An arginine stood out at this site, reaching from a strand of the target to form salt bridges with neighbouring acidic residues of the binder. The target was a CheW-like domain-containing protein from Pseudomonadaceae, and the binder was a nanobody. Nobody measured binding here: every structure and outcome was computed.

Here is the target sequence: MQILVFQLADTAAALPTAVIRQVLPFLQLSRFPAAPPGVAGLMNLHGEAIPVVDVAAMSGAPGARARQDTRILLVDYPLPTSGHRPLGLVVEGVAGVHRISATSRRPAGIRLPDYPWLGDVLETPEGLWLWLDLDRLLSPALAALLFQEAA

And here is the starting nanobody: QVQLQESGGGLVQPGGSLRLSCAASGFSIEDDRMSWVRQAPGEGREWVSDIIIDEDKTYYADSVKGRFTIARDNVKNTLYLLMDSLKSDDTAVYYCARFHLDLETGTVTIYWGQGTQVTVSS

In silico complex, binder last:
């Protein structure tokens, strides 16, 4: 499978390119009043308001900085009941695309109950990379808030 | 040269079953998001199903959930849609689609097959 590599804090992290619709520069965002932690704001893309979350902030790290390699990944976020919704992910240190075997993915061996999207790693020739499990990034309550769906 | 060729469509009675196939060439289907999309007469295209990370990440429209199964054979480089309990509302042209991220442009290119007609009538 093909993966996009980025930095999560000071650790390499990966997401399958198959879930990515677009890689955008770090755009200026409109903020939610009283936004939950990790919500970076809204972006306007072709007249559609798309929610954006900060993966580092969601993961208990300082939020992303506006650097040349900071990007918004427009992903198709899977919902259990209704297919996919557009979601922006702010990530730092976008480095490139790699091809990796699906068998390289394994549990991290550390329990992170508050960060279920960080439960897996990839074994690579360059070391261990965090696997971002997109399906688990948003709690049901947060997904309902961002996509205006019944919980 | 990226090519997608659907087959397995036809005329079937309500409650019947079909298996659609999409033979892919010019890329490996395990690398990209693969989808089935359908278009009924006079309608827009409707997303039917996705497969992203093999059987672990398969998704279905509510209208087909529990009746349709998406699968791929990475050795044969072929995508499948197994359709059971077919209804008249399932009558459409069914398209295989590849969603490929081009990192240079940062955009997804969508590659479409020619489509295969499924007709459900008594």
């Amino acid at each position: 499978m093909q993966i996009l590599v980025f930095q999560l804090a000071d650790t390499a992290a990966a997401l399958p390119t198959a879930v990515i619709r677009q890689v955008l520069p770090f755009l200026q965002l409109s903020r939610f009043p009283a936004a939950p932690p990790g919500v970076a704001g809204l972006m306007n893309l072709h007249g559609e308001a798309i929610p954006v979350v900060d993966v580092a902030a969601m993961s208990g790290a300082p939020g992303a900085r506006a650097r040349q390699d900071t990007r918004i990944l427009l992903v198709d976020y899977p919902l259990p009941t209704s297919g996919h919704r557009p979601l922006g992910l702010v990530v730092e240190g976008v480095a490139g695309v790699h091809r990796i075997s699906a068998t390289s993915r394994r549990p991290a061996g550390i329990r992170l109950p508050d960060y279920p999207w960080l439960g897996d790693v990839l074994e690579t020739p360059e070391g261990l990379w965090l696997w971002l499990d997109l399906d688990r990034l948003l709690s049901p309550a947060l997904a309902a808030l961002l996509f205006q769906e019944a919980a | 040269q990226v090519q997608l060729q659907e087959s397995g469509g036809g005329l079937v009675q309500p409650g019947g079953s079909l298996r659609l196939s999409c033979a892919a060439s010019g890329f490996s289907i395990e690398d990209d998001r693969m989808s089935w999309v359908r278009q009924a007469p006079g309608e827009g295209r409707e997303w039917v199903s996705d497969i992203i990370i093999d059987e672990d990440k398969t998704y279905y429209a509510d209208s087909v959930k529990g009746r349709f199964t998406i699968a791929r054979d990475n050795v044969k480089n072929t995508l499948y849609l197994l359709m059971d309990s077919l209804k008249s509302d399932d009558t459409a042209v069914y398209y295989c689609a590849r969603f490929h991220l081009d990192l240079e442009t940062g955009t997804v290119t969508i590659y479409w097959g020619q489509g295969t007609q499924v007709t459900v009538s008594s």

Numbering runs sequentially along each chain, without an antibody scheme. At the start, the binder's CDR1 met that arginine, R99, while CDR2 covered the target's P16, A18 and V19, and CDR3 lay against its L4, V23 and V97. Let's compare each mutant with the parent sequence, meaning the best design up to that point.

## Position 103

The mutation L to Y at position 103 was a probable improvement, and a large one. Leucine in CDR3 had packed against the target's L4, G96 and V97; tyrosine kept those contacts and reached V94. Fuller coverage of this hydrophobic patch may have helped, at least in this background. The mutant became the parent sequence.

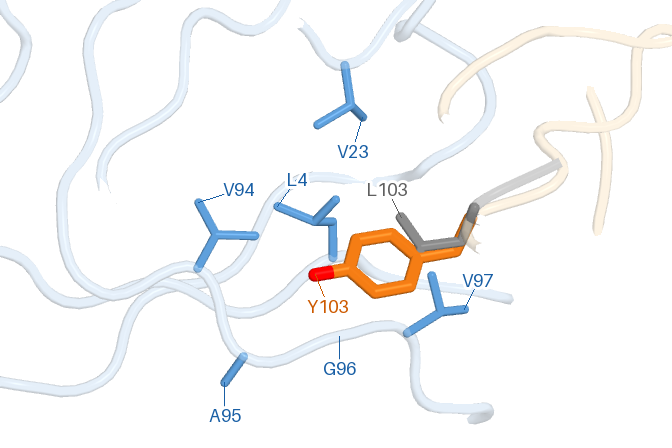
L to Y at position 103, with the old side chain gray, the new one orange, and target residues including L4, V94 and V97 blue. The close-ups each come from a single predicted structure, whose polar contacts are dashed; only those that persist from model to model count as bonds in the text.

## Position 55

Next came E to V at position 55, which badly hurt predicted binding. Glutamate in CDR2 had no steady partner, and valine only grazed the target's P16 and W131. Elsewhere, binder D50 gained a hydrogen bond to target H84, but binder S28 and D31 lost contacts with target R99, perhaps the costlier change. Glutamate stayed.

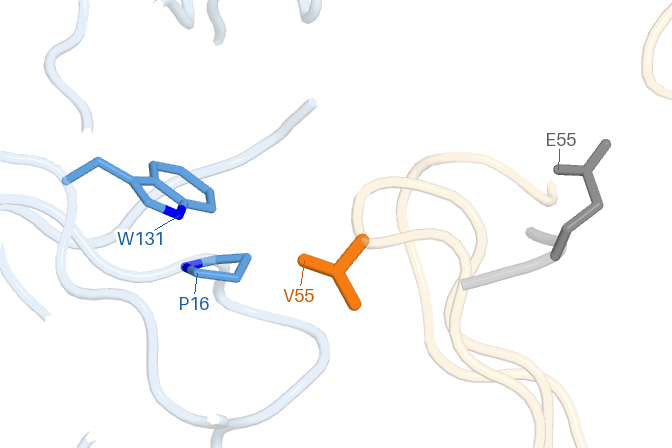
E to V at position 55 near target P16 and W131, with the old binder laid onto the new pose.

## Positions 54 and 99

Together, D to A at position 54 and F to H at position 99 seemed to enhance modelled affinity. Aspartate had lacked a stable contact, whereas alanine settled against the target's M1 and P16, nonpolar company for a methyl group. Binder position 99 had no steady contact before or after, but we cannot apportion the credit. Both mutations were carried forward.

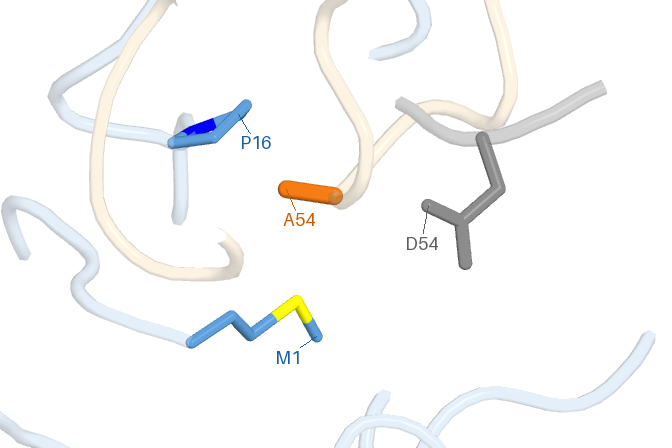
D to A at position 54 beside target M1 and P16, with the old binder laid onto the new pose.

## Positions 57 and 59

In silico, K to R at position 57 with Y to T at position 59 improved affinity over the parent sequence. Lysine's salt bridge to target D135 gave way to arginine lying against target P78 and hydrogen-bonding to the backbone of D76. Threonine surrendered tyrosine's packing with target P78 and H84 and just brushed S82. The smaller residue may have made room for arginine, and the pair was kept.

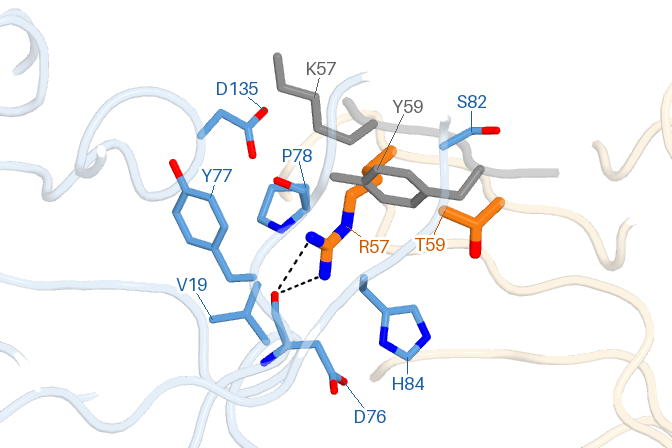
K to R at position 57 and Y to T at position 59, among target D76, P78, S82, H84 and D135.

## Positions 33 and 101

R to S at position 33 with L to K at position 101 was predicted to lower affinity sharply. Arginine had only skimmed the target's A18 and D76, while leucine had nestled among its T17, I20 and V23. The mutant could not be placed reliably and was dropped. A charge on that largely nonpolar patch was a plausible cause.

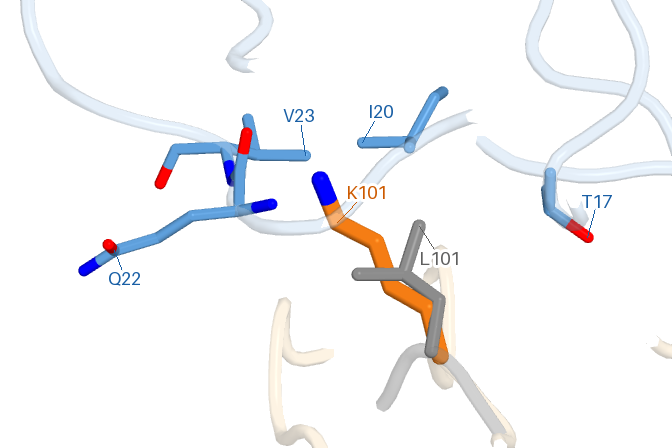
L to K at position 101, laid onto the earlier design's pose near target T17, I20 and V23.

## Position 103

Y to L at position 103, a reversion, was a probable wash. Leucine lost target V94, picked up V23 and retained L4, G96 and V97. Tyrosine's earlier advantage thus seemed to depend on the surrounding sequence, for reasons the contacts did not reveal. The parent sequence kept tyrosine.

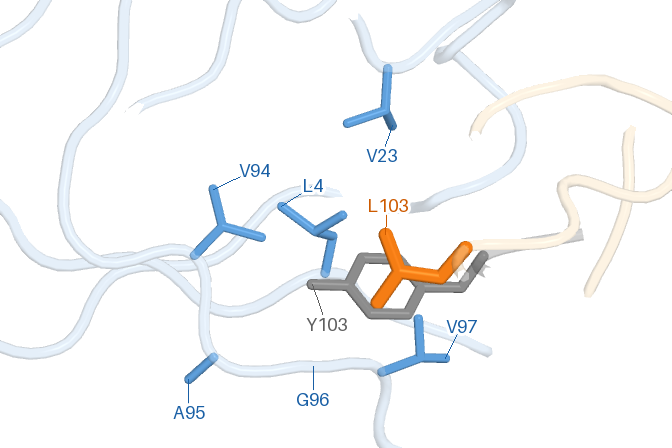
Y to L at position 103, with target L4, V23, V94, G96 and V97.

## Position 52

When I to M at position 52 was evaluated, it greatly hurt computed binding. Both side chains rested on the target's helical A18 and V19, but binder A54 lost its contact with target P16. Perhaps branched isoleucine seated CDR2 better than flexible methionine, though the contacts hardly explained so large a drop. Isoleucine remained.

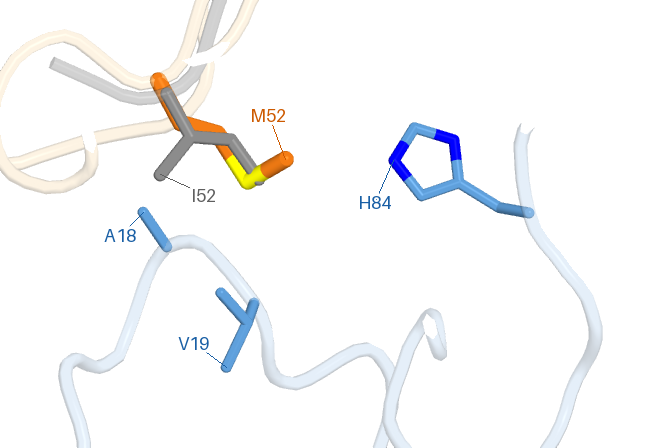
I to M at position 52, near target A18, V19 and H84.

## Position 101

L to D at position 101 seemed to diminish predicted affinity severely. Leucine had fitted against target T17, I20 and V23; with aspartate, no trustworthy arrangement emerged. This time the mutation stood alone, supporting the inference that the patch disfavored charge, which is costly to strip of water. Leucine was retained.

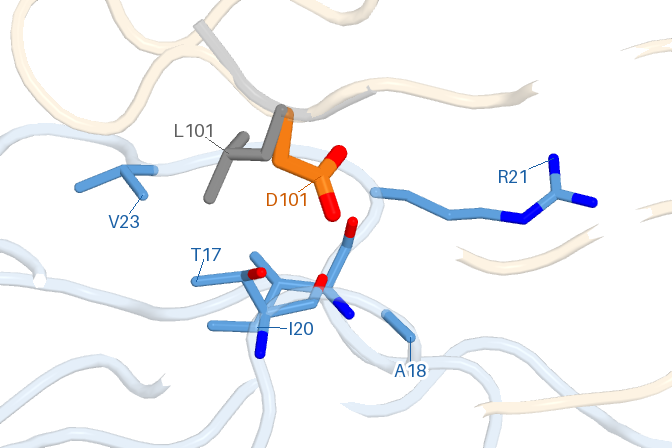
L to D at position 101, superimposed on the earlier design's pose beside target T17, I20 and V23.

## Positions 57 and 106

With R to F at position 57 and G to K at position 106, computed affinity fell far below that of the parent sequence. Arginine had engaged target D76 and P78, and glycine had shared a backbone hydrogen bond with target V23. Phenylalanine's side chain cannot donate a hydrogen bond, and lysine may have crowded CDR3, but the complex was too uncertain to tell. Neither was kept.

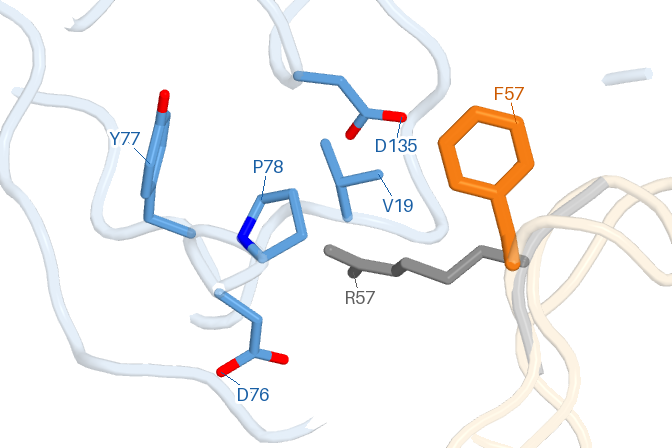
R to F at position 57, laid onto the earlier design's pose near target D76, P78 and D135.

## Position 31

D to E at position 31 was expected to lower affinity. Glutamate preserved the salt bridge with target R99 and the contact with M1, but lost aspartate's packing against Q2 and R99 and its hydrogen bond to the Q2 backbone. With charge unchanged, the extra length apparently spoiled the fit, and aspartate stayed.

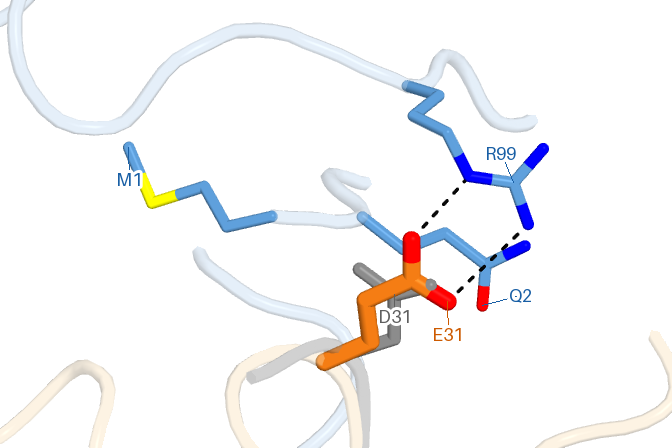
D to E at position 31, facing target M1, Q2 and R99.

## Position 106

G to L at position 106 was a probable impairment, and a severe one. Leucine leaned on target V23, but glycine's backbone hydrogen bond to that residue vanished, and binder D31 and Y103 lost some packing. A bulky side chain likely held the backbones apart. The mutant was set aside.

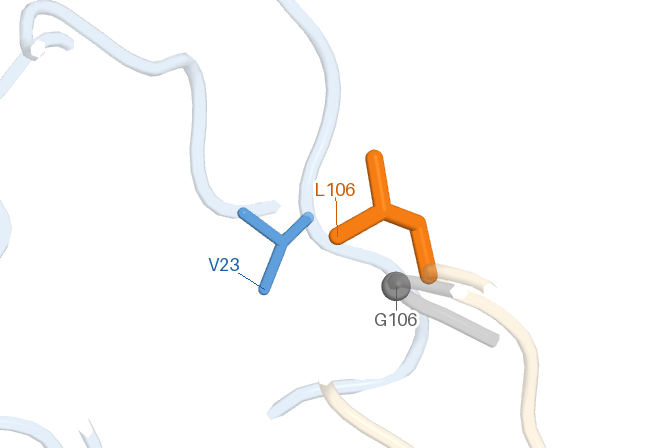
G to L at position 106, next to target V23.

## Position 103

Binding was modelled for Y to P at position 103, and the mutation hurt it. Tyrosine had spanned target L4, V94, G96 and V97, whereas proline reached only V97. Its compact ring and constrained backbone probably covered the patch poorly, so the parent sequence stood.

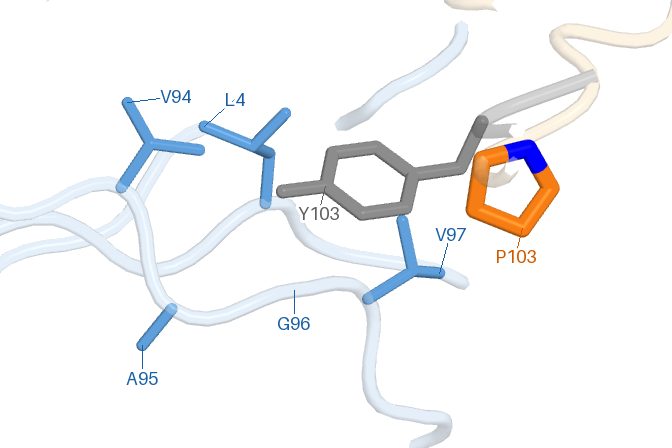
Y to P at position 103, with target L4, V94, G96 and V97.

## Positions 31 and 106

D to R at position 31 with G to Q at position 106 appeared to diminish predicted affinity drastically. No dependable complex resulted, and both were discarded. Arginine reversed the charge that had paired with target R99, while glutamine added bulk where glycine had bonded to the backbone of target V23. Either could have been responsible.

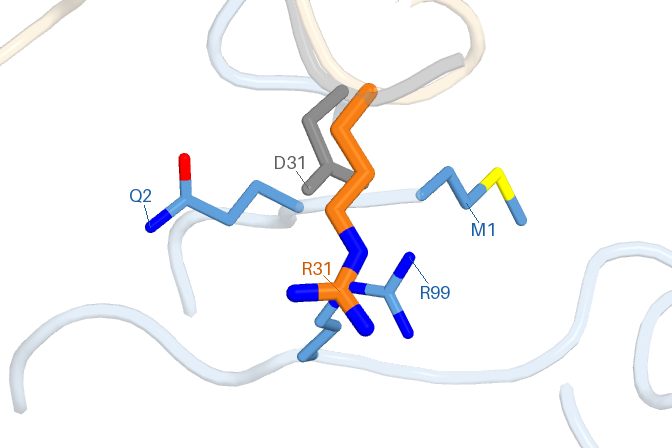
D to R at position 31, overlaid on the earlier design's pose near target M1, Q2 and R99.

## Position 55

In silico, E to V at position 55 improved affinity over the parent sequence, although the same mutation had fared badly before. By now glutamate lay against target P16, close to the like charges of D133 and D135. Valine removed that charge and met target V19. The intervening mutations had plausibly changed what this position needed, and valine was carried forward.

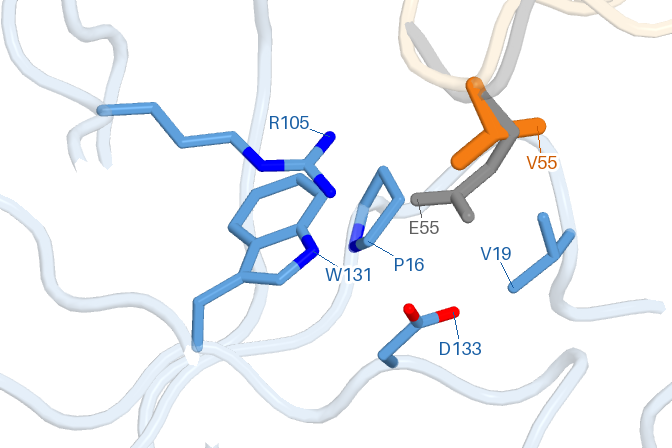
E to V at position 55, among target P16, V19, W131 and D133.

## Positions 33 and 103

R to K at position 33 with Y to I at position 103 was expected to leave affinity about intact. Arginine had sat near the target's similarly charged R21, whereas lysine formed a salt bridge with its D76. Isoleucine held target L4 and V97 but lost V94 and G96. The effects may have cancelled, or both been small. The parent sequence was unchanged.

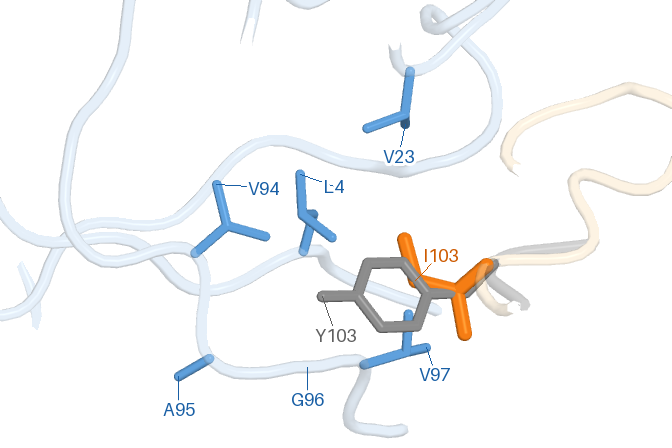
Y to I at position 103, beside target L4, V94, G96 and V97.

## Positions 55 and 108

V to M at position 55 with V to W at position 108 was a probable impairment. Methionine added target P16 and W131 to valine's contact with V19, and tryptophan stayed against target R21 while gaining a backbone hydrogen bond there. Binder D31 lost its packing with target R99, but the contacts offered no clear explanation. Neither mutation was adopted.

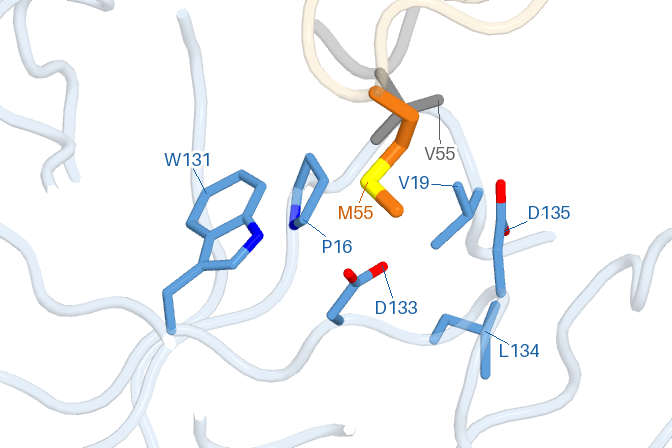
V to M at position 55, near target P16, V19 and W131.

## Position 52

I to T at position 52 hurt predicted binding. Threonine kept isoleucine's contact with target A18 but lost V19, while binder D31 lost its hydrogen bond to target Q2 and its packing with R99. The smaller, more polar side chain probably covered the helix less well, and isoleucine stayed.

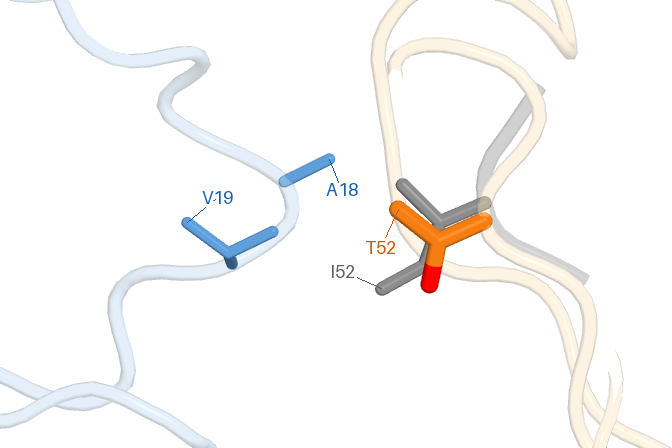
I to T at position 52, against target A18 and V19.

## What the predictions favored

The best of the series carried A54, V55, R57, T59, H99 and Y103, and its predicted binding was far better than that of the start.

Here is its sequence: QVQLQESGGGLVQPGGSLRLSCAASGFSIEDDRMSWVRQAPGEGREWVSDIIIAVDRTTYADSVKGRFTIARDNVKNTLYLLMDSLKSDDTAVYYCARHHLDYETGTVTIYWGQGTQVTVSS

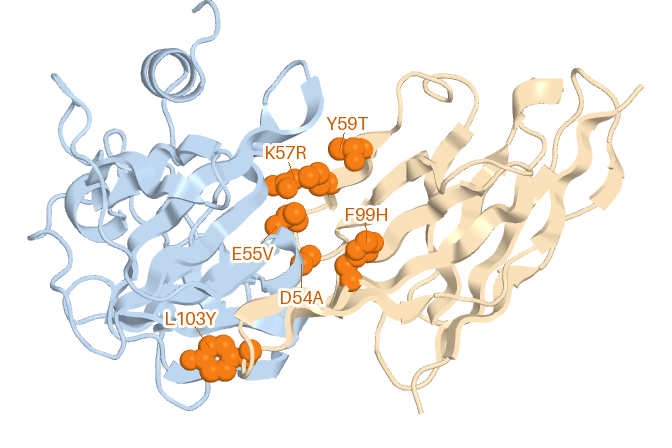
The whole final complex, with the target pale blue, the binder pale orange, and side chains that differ from the start as orange spheres.

So what did this target want? In CDR3, the predictions favored leucine at 101 against target T17, I20 and V23, and glycine at 106 for the backbone bond to V23. Position 103 suited a sizeable hydrophobic side chain reaching target L4 and V97: tyrosine, although leucine matched it in a later background. In CDR1, they favored aspartate at 31, bridging target Q2 and R99.

In CDR2, they preferred isoleucine at 52 on the target's helix. Alanine at 54 and the combination of arginine at 57 with threonine at 59 were supported only through paired mutations, and valine at 55 was favored only after those were in place.

The things to avoid, by these predictions, were charge at 101, bulk at 106, proline at 103, methionine or threonine at 52, and a longer side chain at 31.